# Reshaping an Antibody Surface for an Inhibitor I9 Domain

The target is an Inhibitor I9 domain-containing protein from Aspergillus subgenus Circumdati, possibly one domain of a longer chain. Domains of this family are best known as propeptides of subtilisin-like proteases. The binder is an antibody Fv, one heavy-chain and one light-chain variable domain, with residues numbered sequentially along each chain.

Target sequence: MPVIVYVADREMFRDDDSIFHEILASHGIQKGDYEVELYATFPMLIFDELSDDVISELETIEVVQIERVD

Starting design: VH: QVQLVQSGAEVKKPGASVKVSCRASGYTYNNGGISWVRQAPGQGLEWMGWILAFGGTTDYSQKLQGRVTMTTDTSTNTVYMELRTLQSDDTAVYYCARYQLEFKKKGTYVRRIVWGQGTTVTVSS VL: DVVMTQSPLSLPVTLGQPASISCRSSQSLLDSDGDTYLNWFQQGPGQSPRRLIYKVSNRDSGVPDRFSGSGSGTDFTLKISRVEAEDVGVYYCMQSTHDPPTFGGGTKVEIK

Predicted starting complex, target first:
Amino acid sequence: MPVIVYVADREMFRDDDSIFHEILASHGIQKGDYEVELYATFPMLIFDELSDDVISELETIEVVQIERVD
Amino acid sequence: QVQLVQSGAEVKKPGASVKVSCRASGYTYNNGGISWVRQAPGQGLEWMGWILAFGGTTDYSQKLQGRVTMTTDTSTNTVYMELRTLQSDDTAVYYCARYQLEFKKKGTYVRRIVWGQGTTVTVSS
Amino acid sequence: DVVMTQSPLSLPVTLGQPASISCRSSQSLLDSDGDTYLNWFQQGPGQSPRRLIYKVSNRDSGVPDRFSGSGSGTDFTLKISRVEAEDVGVYYCMQSTHDPPTFGGGTKVEIK
């Protein structure tokens, strides 16, 4: 099931050492494993699927919001 | 399909405020980010800001900072854009828009930006 | 803000002929993530805008393949291989690599 991850902090998205990227990396997720859409100022990361464990960790970040696409 | 329906046209005097609504309806109630864009008569498009529907995180155009407020009402699936201290150069059509990703049969995605029909705001003395 | 300059401002075209629209940015649109967030929008008379192209060359769903985008850095092009009557309207480039997102001034495509 596809998942859209919104990051409402562009600098957090661009900083490879941010907590956002640390969480992704701790689960083996690297650049290239998702598509980025940026039609406004907040990045949207599009995943073909994302495990509930990763979703739960990302949701601890205040500026991260996740949408499941049915 | 997701649709964005905006509130109707408004005529305002300089110094007043306007609050435009944008209600999402349709097949899927995914309330990601809503952008607001305006277009003055005979001119191009200008980005105003964005609001993330859950949590209400906003990012406003620096030009409009201090005069614009965007809010959400999740119970009605509606986003509001309020512009204060109106001047004649705020006369424009105001649009809301959102990114839409939709899963289709056979694993195909439909991607598009969905736009409201526009709300004309006229500011005249 | 990043200035987006389009040319021409008006483009009269004969039905069935190609059209080409240029967009130039005041700064490189290459993002640090390796993508270039240059978009093209179309706005028919009395209509809301519609996105045609994202990330330079990718068509949104339902956009006919007669529309194509190309370019890099600061110079970008939208091409319509064979103009149809429904293609009349104003075309805008838009960048979202830099804050704030900014639009070009528009190119009006009309049938001669």

Nothing here is measured: a structure prediction model produced both the structures and the binding outcomes.

In the modelled complex, the antibody sits over the target's strands, around Glu35 to Phe42, and reaches Arg10 and Arg14 on a helix. The third heavy-chain loop (CDR-H3) does much of the work. Its Tyr99 packs among Ile4, Glu37, Tyr39, Met44 and Ile46, while Arg98 and Arg111 form salt bridges with Glu67 and Glu35. On the light-chain side, Asp31 and Asp99 pair with the target's arginines, and Tyr37 packs on Val36 and Leu38.

Each round below changes several residues of the best design so far, called the parent. Try to guess each outcome before reading the result.

## 1. Heavy-chain Gly33, Phe103 and Tyr109

How do heavy-chain Gly33 to Pro, Phe103 to Arg and Tyr109 to Lys affect this binder compared with the parent? Gly33, in CDR-H1, only grazes target Tyr6 and Tyr39. In CDR-H3, Phe103 brushes Val69 and Asp70, and Tyr109 hydrogen-bonds to Asp48.

Result: The variant probably matches the parent, which stays as it is. Pro33 now packs on Tyr6, Tyr39 and Phe42, Arg103 rests on Pro2, and Lys109 forms salt bridges with Glu35 and Asp48. Meanwhile heavy-chain Trp47 and Trp50 lose their packing on Thr41, and Leu52 loses Tyr6. Gains and losses may roughly cancel.

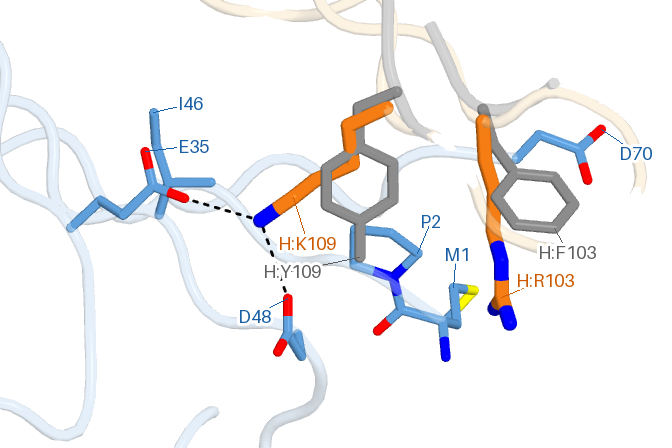
Heavy-chain Tyr109 to Lys and Phe103 to Arg, with the old side chains gray, the new ones orange and target residues Pro2, Glu35, Ile46, Asp48 and Asp70 among those in blue. The close-ups each come from a single predicted structure, whose polar contacts are dashed; the discussion ignores those that don't recur across predictions.

## 2. Heavy-chain Gly33, Leu52 and Arg111

Good or bad for binding: heavy-chain Gly33 to Asn, Leu52 to Asn and Arg111 to Thr? Gly33 makes slight contact with target Tyr6 and Tyr39. Leu52, in CDR-H2, packs on Tyr6 and Gln65, and Arg111 holds its salt bridge with Glu35.

Result: Bad, and by a large margin, according to the prediction. The parent is kept. Asn33 and Asn52 make only passing contacts, and Thr111 merely skims Glu37. The salt bridge from heavy-chain Arg98 to Glu67 goes too. Losing charge pairing and greasy packing together is a likely reason, though the three changes cannot be separated.

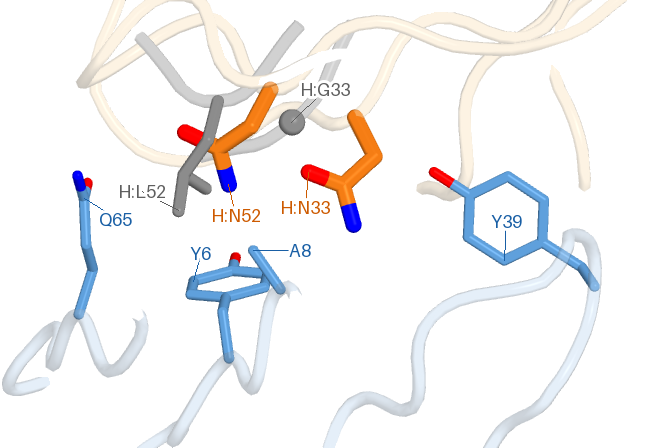
Heavy-chain Leu52 to Asn and Gly33 to Asn, with target residues Tyr6, Ala8, Tyr39 and Gln65.

## 3. Light-chain Asp31, Tyr37 and Thr97

Might the variant with light-chain Asp31 to Glu, Tyr37 to Glu and Thr97 to Asn be expected to bind the target more poorly? In CDR-L1, Asp31 forms salt bridges with target Arg10 and Arg14, and Tyr37 packs on Val36 and Leu38. In CDR-L3, the backbone of Thr97 hydrogen-bonds to both arginines.

Result: Yes, poorer binding is expected, and the parent stays. Glu31 has no lasting contact. Glu37 still packs on Leu38 and hydrogen-bonds to its backbone, but it leaves Val36. Asn97 keeps only the Arg10 bond. The lost pairing between Asp31 and the two arginines may be part of the cost.

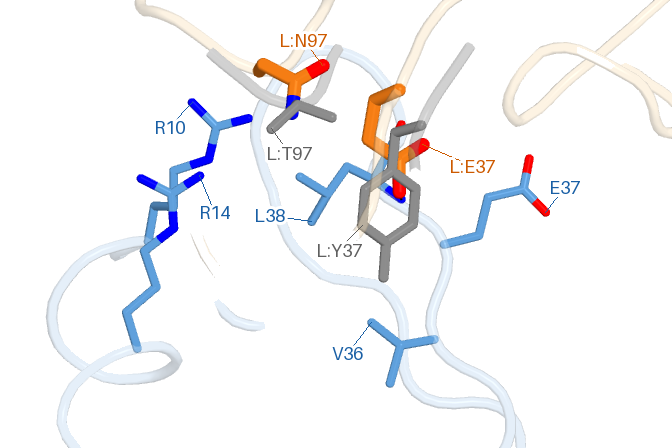
Light-chain Tyr37 to Glu and Thr97 to Asn, with target residues Arg10, Arg14, Val36, Glu37 and Leu38.

## 4. Heavy-chain Gly32 and Tyr109, light-chain Asp99

How do heavy-chain Gly32 to Pro and Tyr109 to Trp, with light-chain Asp99 to Leu, affect this binder compared with the parent? Gly32, in CDR-H1, lightly touches target Tyr6 and Glu67. Tyr109 hydrogen-bonds to Asp48. Asp99, in CDR-L3, forms a salt bridge with Arg10 and packs on Thr41.

Result: It probably matches the parent, which is not replaced. Trp109 keeps the Asp48 bond and packs on Pro2, Ile4, Ile46 and Val69. Leu99 packs on Arg10 and Thr41 but has no charge to pair, Pro32 finds no steady partner, and heavy-chain Arg98 loses Glu67. The large aromatic ring may make up for the missing salt bridges.

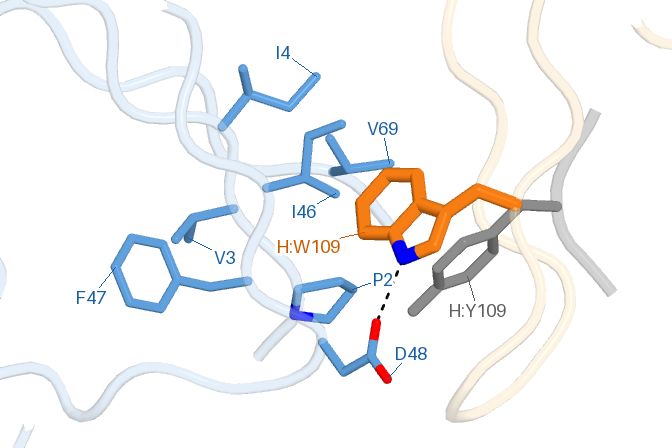
Heavy-chain Tyr109 to Trp, with target residues Pro2, Ile4, Ile46, Asp48 and Val69 among those drawn.

## 5. Heavy-chain Gly33, light-chain Tyr37 and Asp99

Good or bad for binding: heavy-chain Gly33 to Pro, with light-chain Tyr37 to Phe and Asp99 to Glu? Gly33 barely meets target Tyr6 and Tyr39. Tyr37 packs on Val36 and Leu38, and Asp99 pairs with Arg10 while packing on Thr41.

Result: Good, the prediction says, and this variant becomes the parent. Pro33 packs on Tyr6, Tyr39 and Phe42. Phe37 covers Val36, Glu37 and Leu38, and Glu99 forms salt bridges with both Arg10 and Arg14. More greasy contact and an extra charge pair plausibly help, but no single change can claim the gain.

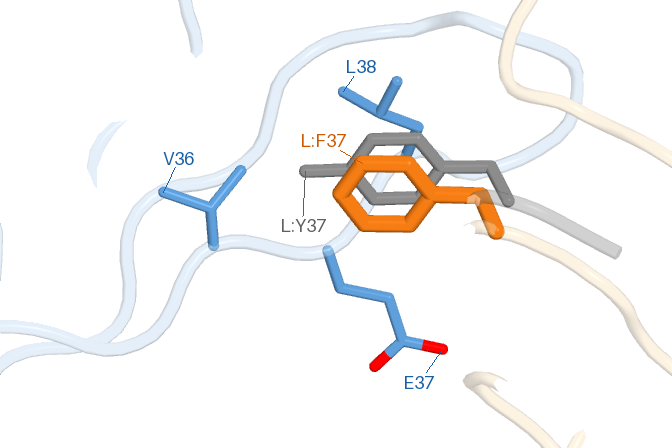
Light-chain Tyr37 to Phe, with target residues Val36, Glu37 and Leu38.

## 6. Heavy-chain Asn31, Tyr99 and Arg111

Might the variant with heavy-chain Asn31 to Gly, Tyr99 to Asn and Arg111 to Ser be expected to bind the target more poorly? Asn31, in CDR-H1, hydrogen-bonds to the backbone of target Ile66. Tyr99 hydrogen-bonds to Glu37 and packs on Glu37, Tyr39 and Met44. Arg111 now forms salt bridges with both Glu35 and Glu37.

Result: Yes, much poorer binding is expected, and the parent stands. Gly31 only skims Tyr6 and Gln65, Asn99 keeps Tyr39 and Met44 but not Glu37, and Ser111 manages a hydrogen bond to Glu37. The likely loss is an aromatic ring and a positive charge beside an acidic strand.

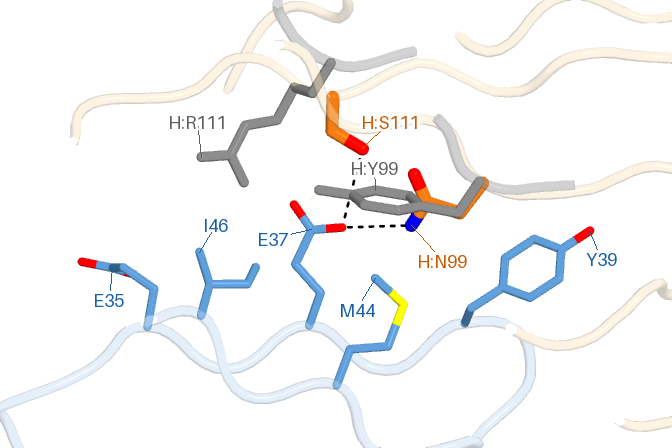
Heavy-chain Tyr99 to Asn and Arg111 to Ser, with target residues Glu35, Glu37, Tyr39, Met44 and Ile46.

## 7. Heavy-chain Pro33 and Ile113, light-chain Asp33

How do heavy-chain Pro33 to Arg and Ile113 to Leu, with light-chain Asp33 to Asn, affect this binder compared with the parent? Heavy-chain Pro33 packs on target Tyr6, Tyr39 and Phe42, and Ile113, late in CDR-H3, packs on Tyr39. Light-chain Asp33, in CDR-L1, packs on Lys31 and forms a salt bridge with it.

Result: It probably underperforms the parent by a wide margin, so nothing is carried forward. Arg33 packs on Tyr39 and hydrogen-bonds to the backbone of Phe42, but leaves Tyr6. Leu113 has no stable contact, and light-chain Asn33 has a hydrogen bond to Lys31 in place of the salt bridge. A charged side chain may suit the greasy patch under heavy-chain position 33 poorly.

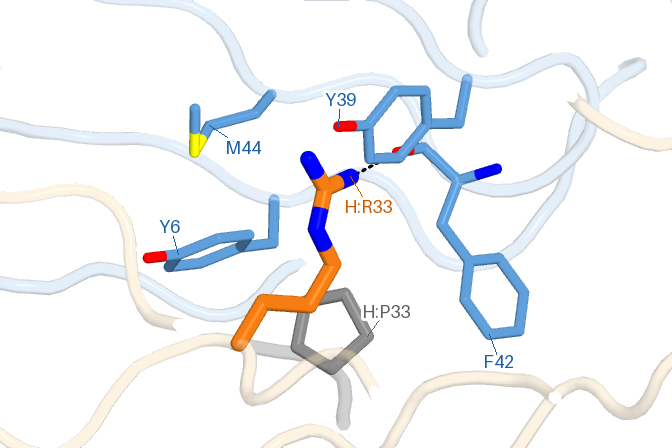
Heavy-chain Pro33 to Arg, with target residues Tyr6, Tyr39, Phe42 and Met44.

## 8. Heavy-chain Tyr29, Phe103 and Ile113

Good or bad for binding: heavy-chain Tyr29 to Trp, Phe103 to Trp and Ile113 to Leu? Tyr29, in CDR-H1, glances off target Glu67, Arg68 and Asp70. Phe103 packs on Pro2, and Ile113 on Tyr39.

Result: Bad, in the model's estimate, and the parent remains. Trp29 makes no firm contact, while Trp103 and Leu113 keep the partners of the residues they replace. Hydrogen bonds from heavy-chain Ser35 to Tyr39 and from light-chain Ser96 to the backbone of Thr41 disappear. The contacts at the changed positions do not explain the drop.

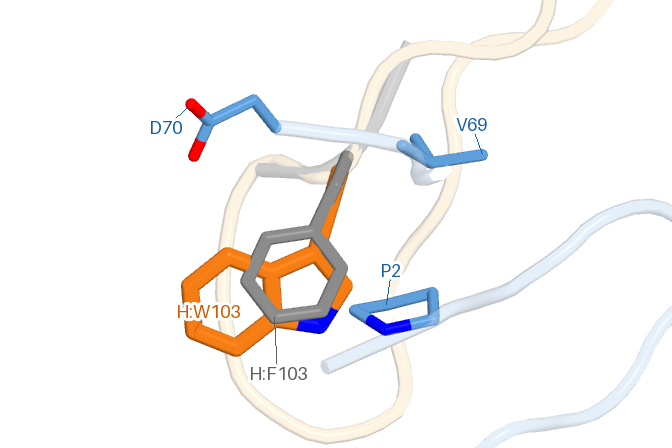
Heavy-chain Phe103 to Trp, with target residues Pro2, Val69 and Asp70.

## 9. Heavy-chain Pro33 and Arg111, light-chain Asp33

Might the variant with heavy-chain Pro33 to Met and Arg111 to Asn, and light-chain Asp33 to Trp, be expected to bind the target more poorly? Heavy-chain Pro33 packs on target Tyr6, Tyr39 and Phe42, and Arg111 pairs with Glu35 and Glu37. Light-chain Asp33 pairs with Lys31.

Result: Yes, poorer binding is expected, and the parent is retained. Met33 packs on Tyr6, Leu38 and Phe42, and light-chain Trp33 spreads over Phe13, Arg14, Lys31 and Tyr39. Asn111 has only a hydrogen bond to Glu37. The added greasy contact apparently does not repay the lost salt bridges.

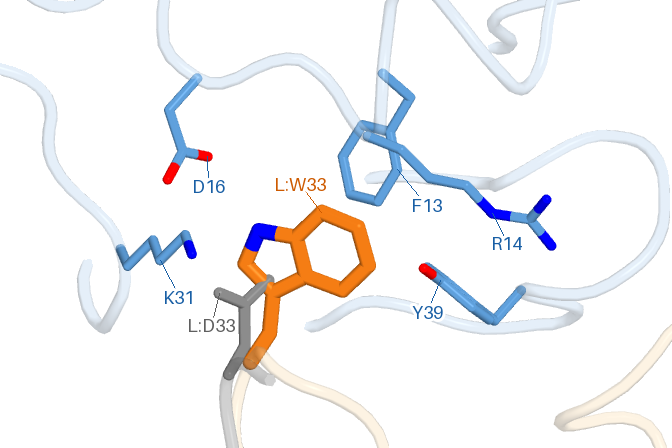
Light-chain Asp33 to Trp, with target residues Phe13, Arg14, Asp16, Lys31 and Tyr39.

## 10. Heavy-chain Ala97 and Tyr99, light-chain Phe37

How do heavy-chain Ala97 to Phe and Tyr99 to Asn, with light-chain Phe37 to Asn, affect this binder compared with the parent? The backbone of Ala97, early in CDR-H3, hydrogen-bonds to target Tyr39. Tyr99 bonds to Glu37 and packs on Glu37, Tyr39 and Met44. Phe37 packs on Val36, Glu37 and Leu38.

Result: It probably falls far short of the parent, which stays in place. Phe97 packs on Tyr39 but loses the backbone bond, Asn99 retains only Tyr39, and Asn37 only Leu38. Replacing two aromatic rings with small polar groups is a likely contributor.

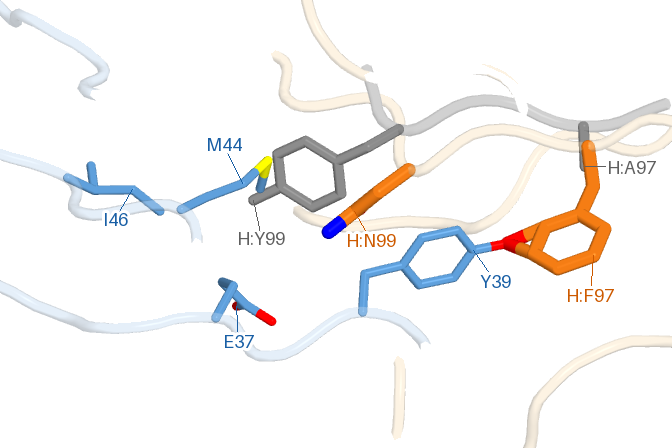
Heavy-chain Tyr99 to Asn and Ala97 to Phe, with target residues Glu37, Tyr39, Met44 and Ile46.

## 11. Heavy-chain Ser35, light-chain Tyr54 and Pro101

Good or bad for binding: heavy-chain Ser35 to Phe, with light-chain Tyr54 to Asn and Pro101 to Ser? Ser35, in CDR-H1, hydrogen-bonds to target Tyr39 and packs on it. Tyr54, in the framework, lightly meets Glu35 and Glu37. Pro101, in CDR-L3, packs on Ala40 and Thr41.

Result: Bad, by the prediction, so the parent is unchanged. Phe35 packs on Tyr39, Ala40 and Phe42, yet the backbone bonds from heavy-chain Ala97 and Arg98 to Tyr39 vanish. Asn54 grazes Glu37 alone, and Ser101 keeps only Ala40. The bulk of Phe35 may disturb its neighbors.

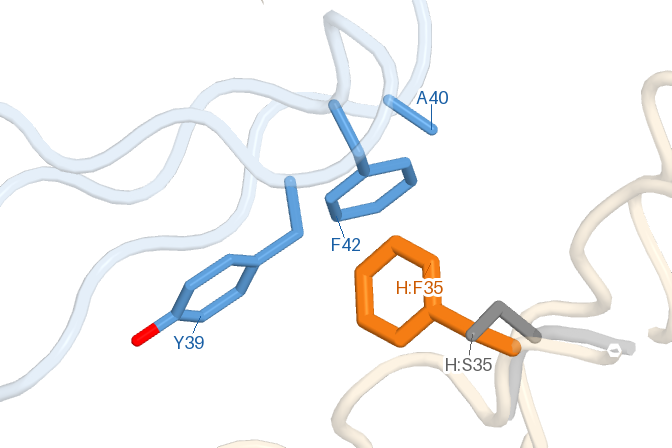
Heavy-chain Ser35 to Phe, with target residues Tyr39, Ala40 and Phe42.

## 12. Heavy-chain Tyr109, light-chain Phe37 and Thr97

Might the variant with heavy-chain Tyr109 to Phe, and light-chain Phe37 to Ile and Thr97 to Lys, be expected to bind the target more poorly? Tyr109 packs on target Pro2 and hydrogen-bonds to Asp48. Phe37 packs on Val36, Glu37 and Leu38, and Thr97 just reaches Leu38.

Result: No; binding should be similar, and the parent stays. Phe109 gives up the hydrogen bond but packs on Pro2, Ile46 and Asp48. Ile37 keeps only Leu38, and Lys97 lightly touches Leu38 and Thr41. Positions 109 and 37 both remain greasy, which may be why little changes.

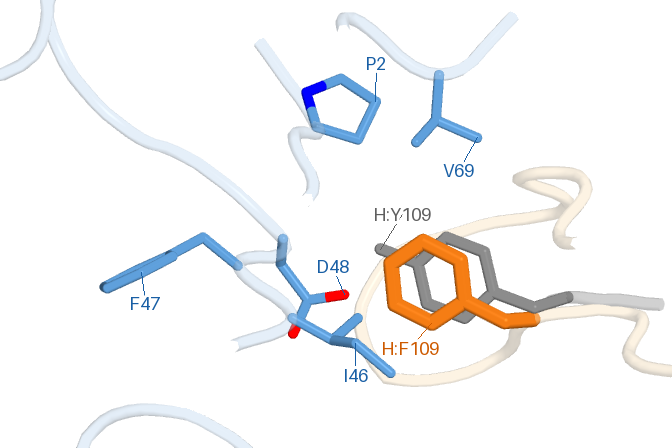
Heavy-chain Tyr109 to Phe, with target residues Pro2, Ile46, Phe47, Asp48 and Val69.

## 13. Heavy-chain Tyr29, Gly55 and Glu102

How do heavy-chain Tyr29 to Phe, Gly55 to Asn and Glu102 to Thr affect this binder compared with the parent? Tyr29 skims target Glu67, Arg68 and Asp70. Gly55, in CDR-H2, has no steady contact, and Glu102, in CDR-H3, just brushes Val69.

Result: It probably outperforms the parent and takes its place. Asn55 hydrogen-bonds to the backbone of Glu62, Phe29 has no settled contact, and Thr102 lightly meets Val69 and Asp70. The new polar contact from Asn55 is the clearest visible gain, though the round does not isolate it.

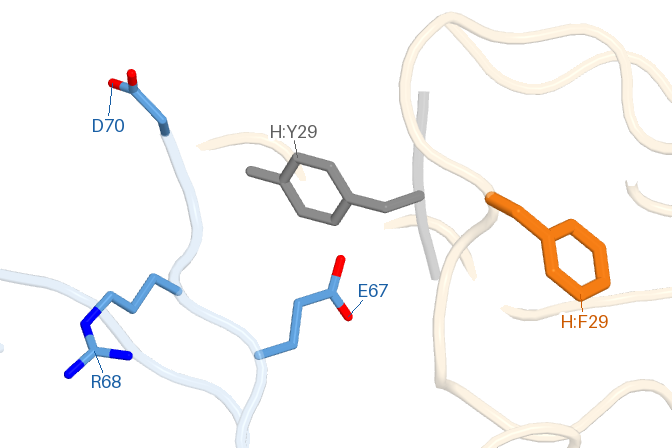
Heavy-chain Tyr29 to Phe, with target residues Glu67, Arg68 and Asp70.

## 14. Heavy-chain Thr57 and Arg111, light-chain Phe37

Good or bad for binding: heavy-chain Thr57 to Arg and Arg111 to Lys, with light-chain Phe37 to Met? Thr57, in CDR-H2, packs on target Ala8. Arg111 pairs with Glu35 and Glu37, and Phe37 packs on Val36, Glu37 and Leu38.

Result: Bad, with a large predicted loss, and the parent holds. Arg57 hydrogen-bonds to the backbone of Ala8, Lys111 pairs with Glu35 alone, and Met37 keeps only Leu38. The missing Glu37 salt bridge may matter, but these contacts hardly account for so large a fall.

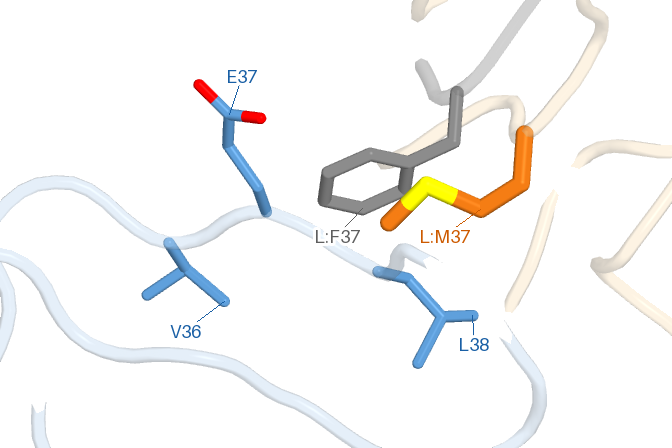
Light-chain Phe37 to Met, with target residues Val36, Glu37 and Leu38.

## 15. Heavy-chain Ala53, Phe103 and Tyr109

Might the variant with heavy-chain Ala53 to Pro, Phe103 to Arg and Tyr109 to Lys be expected to bind the target more poorly? Ala53, in CDR-H2, has no steady contact. Phe103 packs on target Pro2, and Tyr109 packs on Ile46 and hydrogen-bonds to Asp48.

Result: No; it should bind better, and it becomes the parent. Lys109 forms salt bridges with Glu35 and Asp48, Arg103 still packs on Pro2, and Pro53 touches nothing steadily. Light-chain Lys55 loses its salt bridge with Glu35. A positive charge between two acids is a reasonable explanation, but the same changes at 103 and 109 made little difference in round 1, alongside Gly33 to Pro.

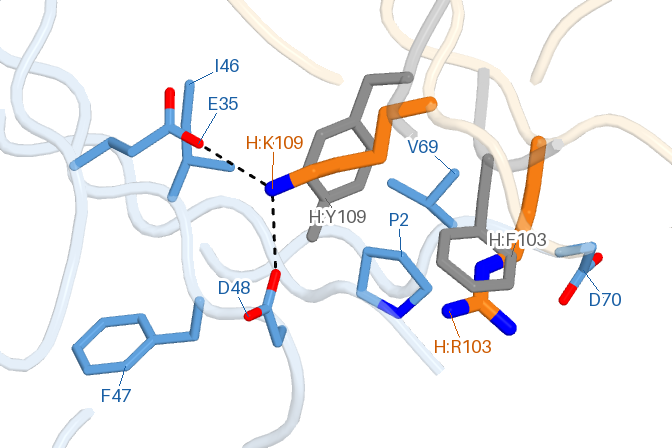
Heavy-chain Tyr109 to Lys and Phe103 to Arg, with target residues Pro2, Glu35, Ile46, Asp48 and Asp70 among those drawn.

## 16. Heavy-chain Asn31 and Asp59, light-chain Pro101

How do heavy-chain Asn31 to Lys and Asp59 to Leu, with light-chain Pro101 to Ile, affect this binder compared with the parent? Asn31 hydrogen-bonds to target Gln65 and packs on Glu67. Asp59, in CDR-H2, forms a salt bridge with Arg10, and Pro101 packs on Ala40 and Thr41.

Result: It probably underperforms the parent by a large margin and is set aside. Lys31 keeps both of Asn31's contacts, Leu59 only grazes Thr41, and Ile101 holds just Ala40. Backbone bonds from heavy-chain Asn30 and Gly32 to Gln65 also vanish. Losing the negative charge that faces Arg10 is a likely part of the cost.

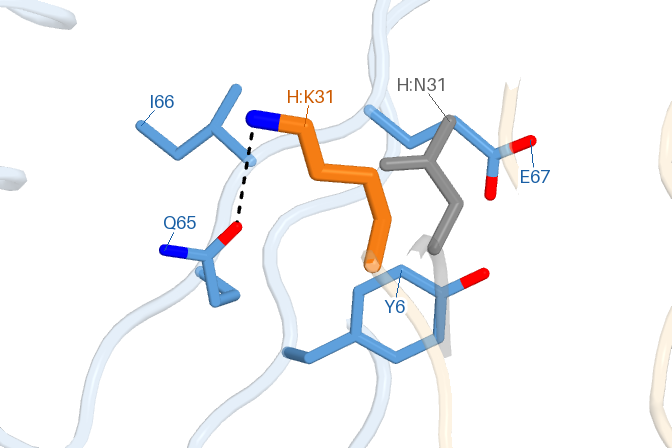
Heavy-chain Asn31 to Lys, with target residues Tyr6, Gln65, Ile66 and Glu67.

## The design that comes out on top

The best design is the one from round 15, predicted to bind far better than the starting design. Its heavy chain carries Phe29, Pro33, Pro53, Asn55, Thr102, Arg103 and Lys109, and its light chain carries Phe37 and Glu99.

Final design: VH: QVQLVQSGAEVKKPGASVKVSCRASGYTFNNGPISWVRQAPGQGLEWMGWILPFNGTTDYSQKLQGRVTMTTDTSTNTVYMELRTLQSDDTAVYYCARYQLTRKKKGTKVRRIVWGQGTTVTVSS VL: DVVMTQSPLSLPVTLGQPASISCRSSQSLLDSDGDTFLNWFQQGPGQSPRRLIYKVSNRDSGVPDRFSGSGSGTDFTLKISRVEAEDVGVYYCMQSTHEPPTFGGGTKVEIK

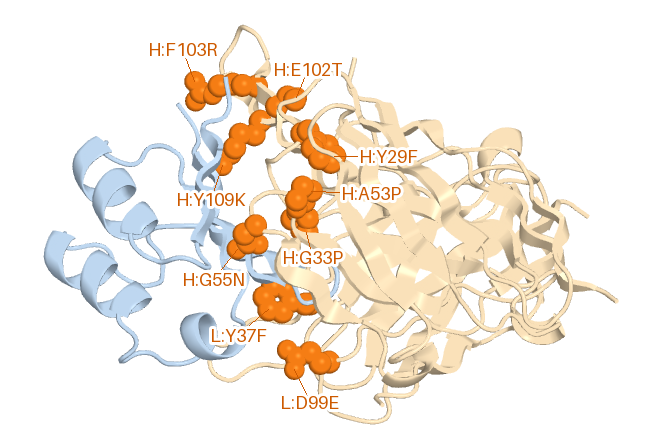
The whole final complex, with the target pale blue, the binder pale orange and the side chains that differ from the start shown as orange spheres.

## What this target wants from a binder

The predictions favor matching charge to charge around a greasy center. Target Glu35, Glu37 and Asp48 call for positive side chains. Heavy-chain Arg111 looks worth keeping: Thr, Ser, Asn and even Lys all appear there in losing rounds, though always beside other changes. Position 109 is more forgiving, since Trp and Phe roughly hold level and Lys appears in one level round and one improved round. Target Arg10 and Arg14 call for negative side chains, such as light-chain Glu99 and heavy-chain Asp59, although Leu at light-chain 99 is tolerated in one mixed round.

The center, around target Tyr39, Leu38 and Phe42, favors compact or aromatic greasy groups. Heavy-chain Tyr99 seems important, as both rounds that replace it with Asn fall far behind. At heavy-chain 33, Pro appears in a level round and an improved one, while Asn, Arg and Met appear only in losing rounds. At light-chain 37, Phe is favored and Ile is tolerated, whereas Glu, Asn and Met all come with losses.

The predictions advise against small polar residues at these central positions, extra bulk at heavy-chain Ser35, and giving up salt bridges for greasy contact. Because every round combines changes, each of these lessons is a strong hint rather than an isolated effect.